The starting design was a 121-residue nanobody (VHH) that had no well-defined placement on its target, an (S)-ureidoglycine aminohydrolase cupin domain-containing protein from Hyphomicrobiales. All structures and binding effects described here came from computation, not from experiment.

Target sequence: MTGNPDAAMRLHRLGAAAEPPEESAPRPDRVIEGSPSFRTHVHYEAPDGRLFAGVWEATPGAWRVAYEEWEWCRLRSGRCVVTPDGGEPTTLGPGDAMVLEPGFTGVWSVIEPCAKDFVVMLPPEADEA

Starting nanobody: DVQLVESGGGLVQPGGSLRLSCAASGFTFSNSRMGWFRQAPGKEREFIGSITSIGGSPFYAVSEKGRFTISRDNSKNTLYLQMNSLRPEDTAVYYCAARFILRRRLEYDYWGQGTLVTVSS

Residues are numbered sequentially along each chain, not by an antibody scheme. Each mutant was compared with its parent, the best design up to that point.

## Mutant 1: I54T

I54T in CDR2 was predicted to be harmless but no help, and was not kept. Threonine preserved the branched shape of isoleucine while adding a hydroxyl, but the binder's position remained too uncertain to assign contacts.

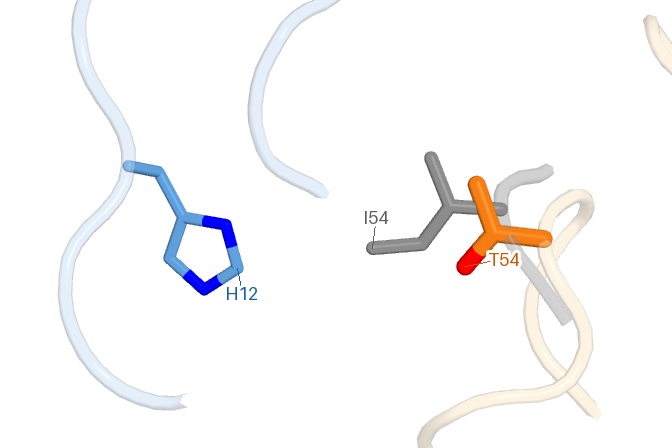
I54T near target His12, with the old side chain in gray, the new one in orange and target residues in blue. The close-ups each come from a single predicted structure, whose polar contacts are dashed; only those that persist from model to model count as bonds in the text.

## Mutant 2: R103W/Y108K

Predicted affinity was lower with the CDR3 pair R103W/Y108K. One site traded a positive charge for an aromatic ring and the other did the reverse. Neither parent nor mutant docked convincingly, and the loss could not be assigned to either substitution.

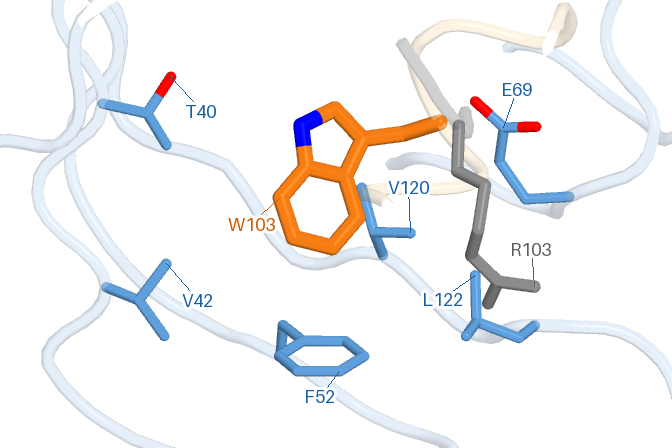
R103W, with the old binder laid onto the new pose, near target Thr40, Val42, Phe52, Glu69, Val120 and Leu122.

## Mutant 3: S32Y

S32Y left predicted binding about the same and was dropped. Replacing a small CDR1 side chain with a large aromatic one did not settle the binder on the target.

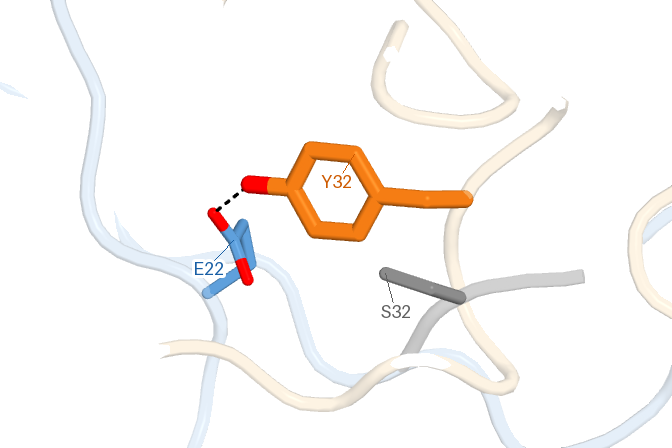
S32Y shown with target Glu22.

## Mutant 4: R99L

R99L was expected to reduce affinity. Leucine removed a charge and a hydrogen-bond donor from the start of CDR3, but without a reliable pose the loss could not be traced to any contact.

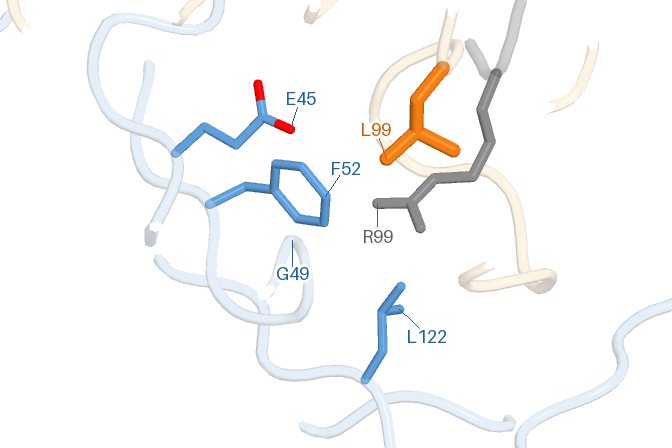
R99L shown with target Glu45, Gly49, Phe52 and Leu122.

## Mutant 5: R33S

The CDR1 substitution R33S was inferior by the score, so the starting design remained the parent. The placement was still unresolved, although another setback on removing an arginine hinted that the target favored positive charge.

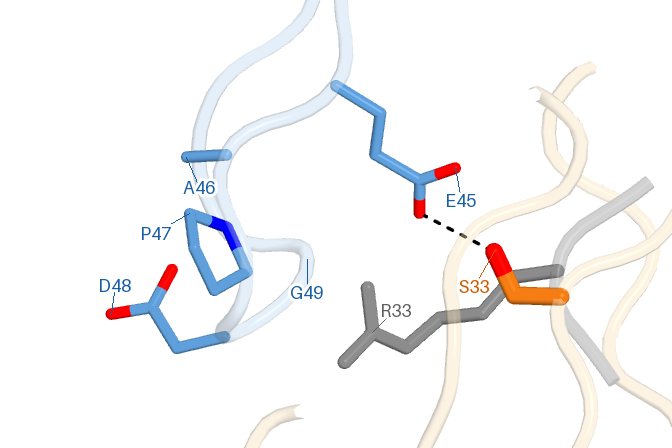
R33S beside the target stretch from Glu45 to Gly49.

## Mutant 6: I54R

I54R was predicted to be helpful and was carried forward. The binder now had a defined pose, in which its Arg54 formed a salt bridge with target Glu19 and a hydrogen bond to the backbone of target Val42. Since threonine had made no difference here, polarity alone was probably insufficient, and arginine's reach and charge were the likelier explanation.

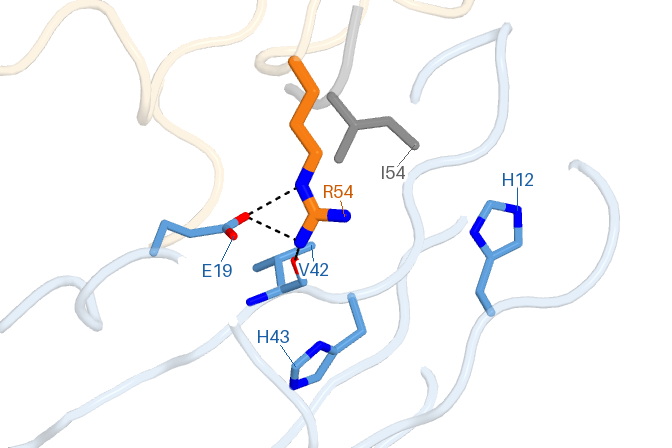
I54R shown with target His12, Glu19, Val42 and His43.

## Mutant 7: G55S

Predicted affinity was essentially unchanged by G55S, which was not retained. Neither glycine nor serine at this CDR2 position engaged the target consistently. Elsewhere, binder Arg33 and Arg99 lost their contacts with target Gly49, at no evident cost.

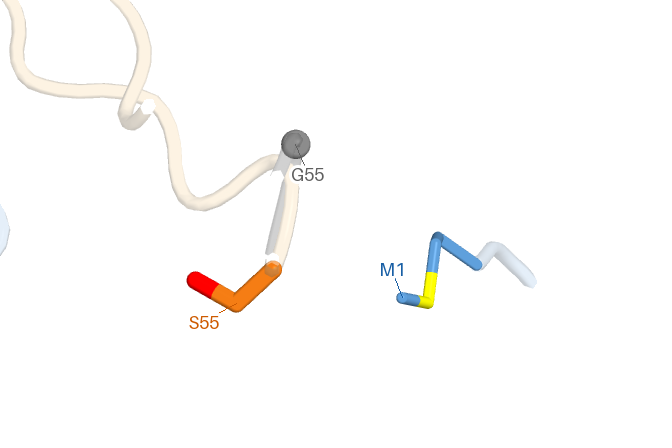
G55S, with the old binder laid onto the new pose, shown with target Met1.

## Mutant 8: S32Y with Arg54 present

On the Arg54 parent, S32Y was again predicted to be neutral and was left behind. Binder Ser32 had no lasting partner, whereas tyrosine lay against target Glu22 and hydrogen-bonded to it.

The pose also moved. Binder Arg33 gave up its salt bridge to target Glu45 and its hydrogen bonds to the backbone of target Ala46 and Pro47, pairing with target Glu125 instead, while binder Thr52 met target Gly49. The gains and losses may simply have cancelled.

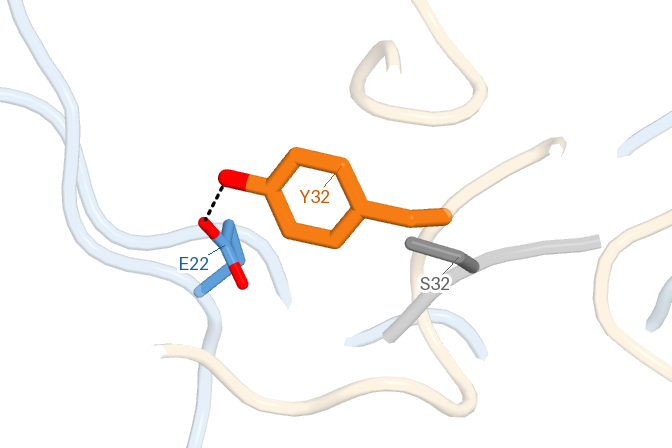
S32Y alongside target Glu22.

## Mutant 9: T52S/G55Q

T52S/G55Q was expected to enhance affinity, and both CDR2 substitutions entered the parent. Binder Ser52 rested against target Glu45, as threonine had. Gln55 reached a surface that glycine had not, packing against target His12 and Tyr44 and hydrogen-bonding to the backbone of target Glu45. Meanwhile, binder Ser57, Ile101 and Trp111 lost touch with target Pro47, Val42 and Ala129, respectively.

Glutamine's length and terminal amide offered a plausible explanation, consistent with the shorter serine having done nothing at position 55. Neither substitution was tested alone, however, so the credit belonged to the pair.

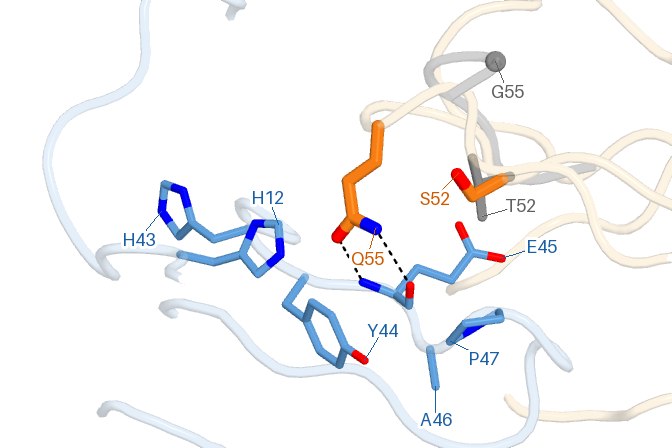
T52S/G55Q shown with target His12 and the stretch from His43 to Pro47.

## Mutant 10: L102F

Predicted binding was much stronger with L102F, which became the new parent. In CDR3, leucine had contacted target Glu22 and Thr40, and phenylalanine kept these partners while extending to target Ser24. Its broad, flat ring probably covered this patch of β-strands more fully than a branched side chain could.

Binder Asn31 also gained a hydrogen bond to the backbone of target Pro20, and binder Ile101 returned to target Val42, although binder Arg99 no longer packed against target Gly49. Better seating of the loops may therefore have contributed.

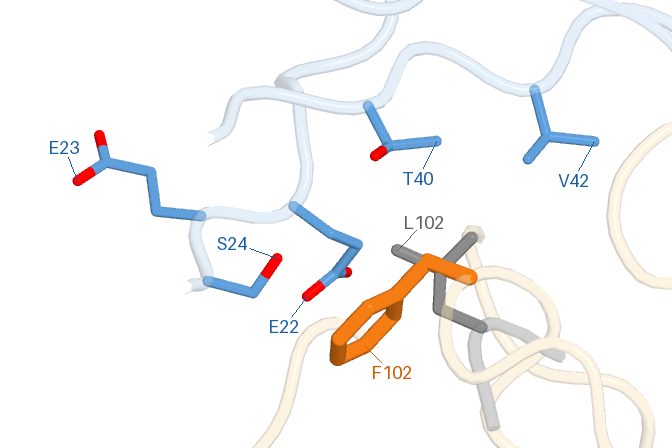
L102F shown with target Glu22, Glu23, Ser24, Thr40 and Val42.

## Mutant 11: S57T

S57T was level with the parent by the score and was not adopted. In CDR2, Ser57 had only grazed target Pro47, and threonine, with its extra methyl group, made fuller contact. Binder Arg104 also picked up target Val120, but the added packing brought no predicted benefit.

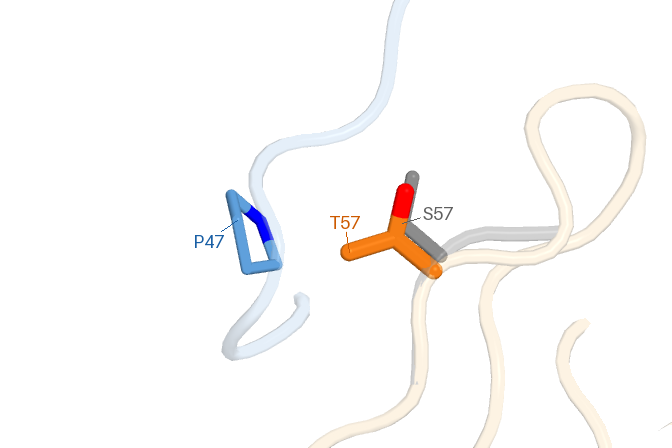
S57T next to target Pro47.

## Mutant 12: Q55L/F59R

Q55L/F59R was predicted to be very harmful. In the parent, binder Gln55 had engaged target His12, Tyr44 and the Glu45 backbone, while binder Phe59 lay against target Pro47 and Asp48. The mutant could no longer be placed reliably. Leucine lacked glutamine's hydrogen-bonding amide, and arginine lacked the aromatic face that often suits proline, so either substitution or both could have been responsible.

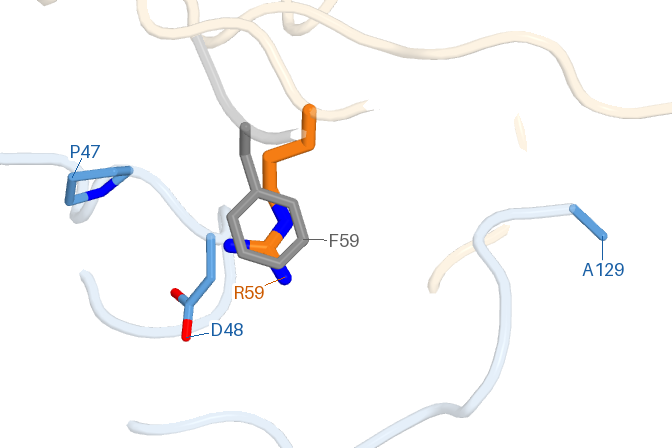
F59R shown with target Pro47, Asp48 and Ala129.

## Mutant 13: L106F

L106F made little difference to predicted affinity, and leucine stayed. Phenylalanine preserved this CDR3 position's contacts with target Leu122 and Glu125 and added target Arg50. However, packing was lost between binder Arg54 and target His43, and between binder Ile101 and target Phe52. The same exchange that had helped at position 102 seemed only to redistribute contacts here.

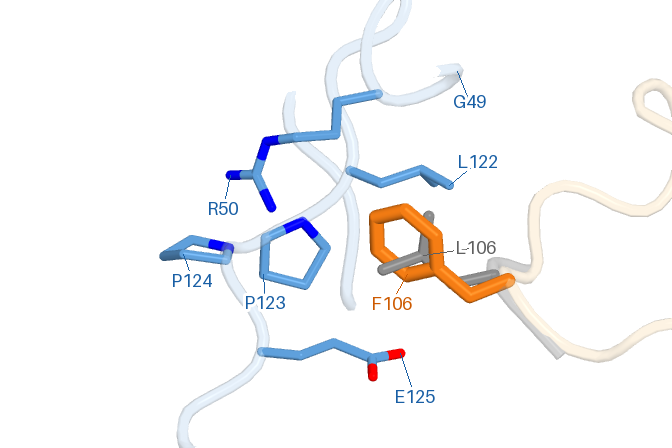
L106F shown with target Gly49, Arg50 and the stretch from Leu122 to Glu125.

## Mutant 14: R104V

With R104V, predicted binding was far weaker. Arg104 in CDR3 had packed against target Phe52 and Glu69 and formed salt bridges with target Glu69 and Glu71, despite the nearby positive charge of target Lys116. With valine, the binder had no dependable pose. A short, uncharged side chain presumably could neither reach nor complement these acidic residues.

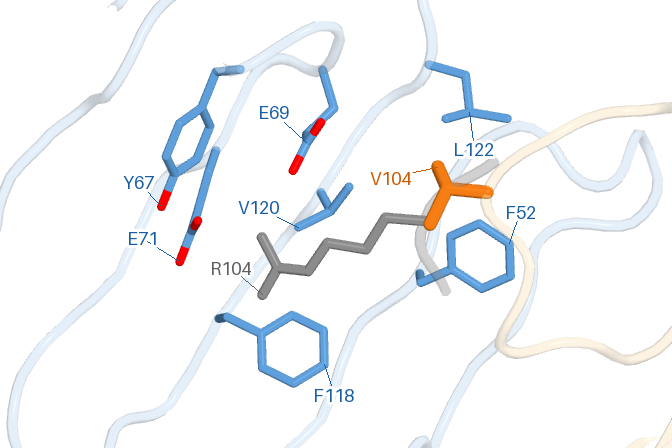
R104V shown with target Phe52, Tyr67, Glu69, Glu71, Phe118, Val120 and Leu122.

## Mutant 15: F102Y/R104K

F102Y/R104K was expected to reduce affinity and was discarded. Binder Tyr102 covered the same target residues as phenylalanine. Binder Lys104 kept the packing against target Phe52 and Glu69 and the salt bridge to Glu69, but not the bridge to Glu71.

This suggested that arginine's wide guanidinium group spanned the glutamates better than lysine's amine. A penalty from the tyrosine hydroxyl could not be excluded, because the substitutions came together.

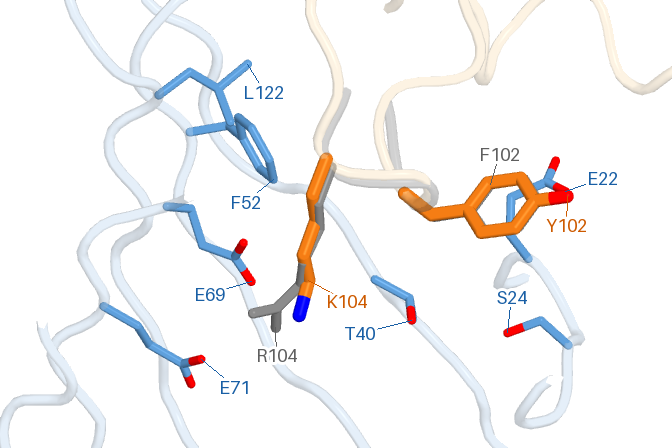
F102Y/R104K shown with target Glu22, Ser24, Thr40, Phe52, Glu69 and Glu71.

## Mutant 16: R105Y

R105Y was markedly inferior by the score. Arg105 in CDR3 had merely brushed target Leu122, whereas Tyr105 packed against target Arg50 and Glu125 and made a backbone hydrogen bond to the latter. The pose shifted, bringing binder Ser57, Phe100 and Phe102 against target Pro47, Glu22 and Phe118, respectively.

In that shift, binder Asn31 lost its hydrogen bond and packing with target Glu22, and binder Ser53 lost a hydrogen bond to target Glu45. These polar contacts may have been worth more than the new ones. Removing a positive charge near an acidic surface may also have mattered.

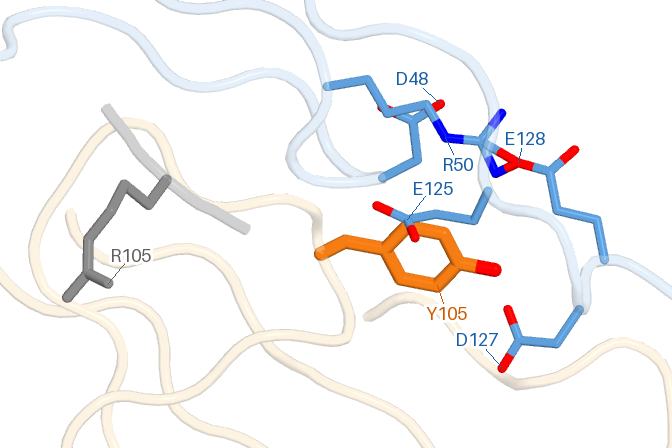
R105Y, with the old binder laid onto the new pose, near target Asp48, Arg50, Glu125, Asp127 and Glu128.

## Mutant 17: N31F/R105A

Predicted affinity was much lower for N31F/R105A, and the parent was retained. The mutant had no clear placement on the target. Phenylalanine could not reproduce the side-chain hydrogen bonding of binder Asn31, a residue that had bonded to target Glu22 and the Pro20 backbone. Alanine, like tyrosine before it, removed the charge at position 105. The two effects could not be separated.

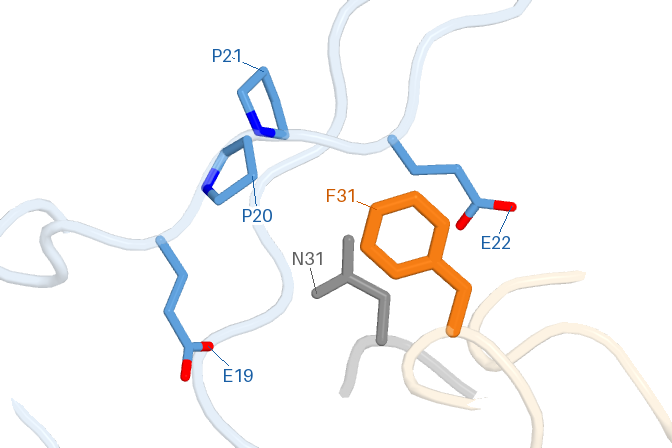
N31F shown with target Glu19, Pro20, Pro21 and Glu22.

## The best design and what the predictions favored

The best design was mutant 10, which carried T52S/I54R/G55Q/L102F. Its predicted binding was far stronger than that of the starting nanobody, although its interface was modelled with only moderate confidence.

Final sequence: DVQLVESGGGLVQPGGSLRLSCAASGFTFSNSRMGWFRQAPGKEREFIGSISSRQGSPFYAVSEKGRFTISRDNSKNTLYLQMNSLRPEDTAVYYCAARFIFRRRLEYDYWGQGTLVTVSS

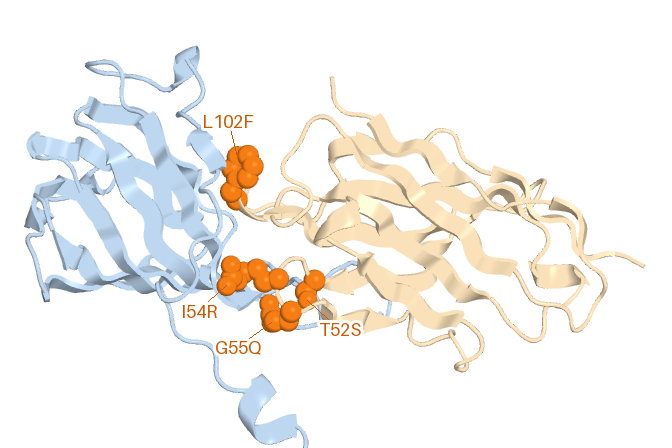
The whole final complex, with the target in pale blue, the binder in pale orange and the side chains that differ from the start as orange spheres.

The predictions favored a binder that met this glutamate-rich surface with arginines and hydrogen-bonding side chains, supported by well-placed hydrophobic ones. In CDR3, the clearest preferences were for phenylalanine at 102, over target Glu22, Ser24 and Thr40, and arginine at 104, paired with target Glu69 and Glu71. Aliphatic residues flanked them, with Ile101 against target Val42, Glu45 and Phe52, and Leu106 against target Leu122 and Glu125. Binder Arg99 hydrogen-bonded to the backbone of target Gly49.

CDR1 and CDR2 converged on target Glu45, which took a salt bridge from Arg33, packing from Ser52, and hydrogen bonds from Ser53 and, at its backbone, Gln55. Long polar side chains appeared to suit binder positions 54 and 55. In the final model, Arg54 contacted target His43 and its backbone instead of Glu19, so the earlier salt bridge was not a fixed requirement. Binder Asn31 supplied a small polar side chain at target Pro20 and Glu22, and binder Phe59 an aromatic ring at target Pro47 and Asp48.

The predictions argued against removing the binder's loop arginines. Every mutant that replaced one at 33, 99, 103, 104 or 105 fared worse, although 103 was changed only as part of a pair, and the first three were tested before a pose had emerged. Hydrophobic replacements at 31 and 55 and arginine at 59 also looked risky, again on paired evidence only. Extra bulk at 32, 57 or 106 added contacts without raising predicted affinity, so a new contact was best judged together with what happened across the rest of the interface.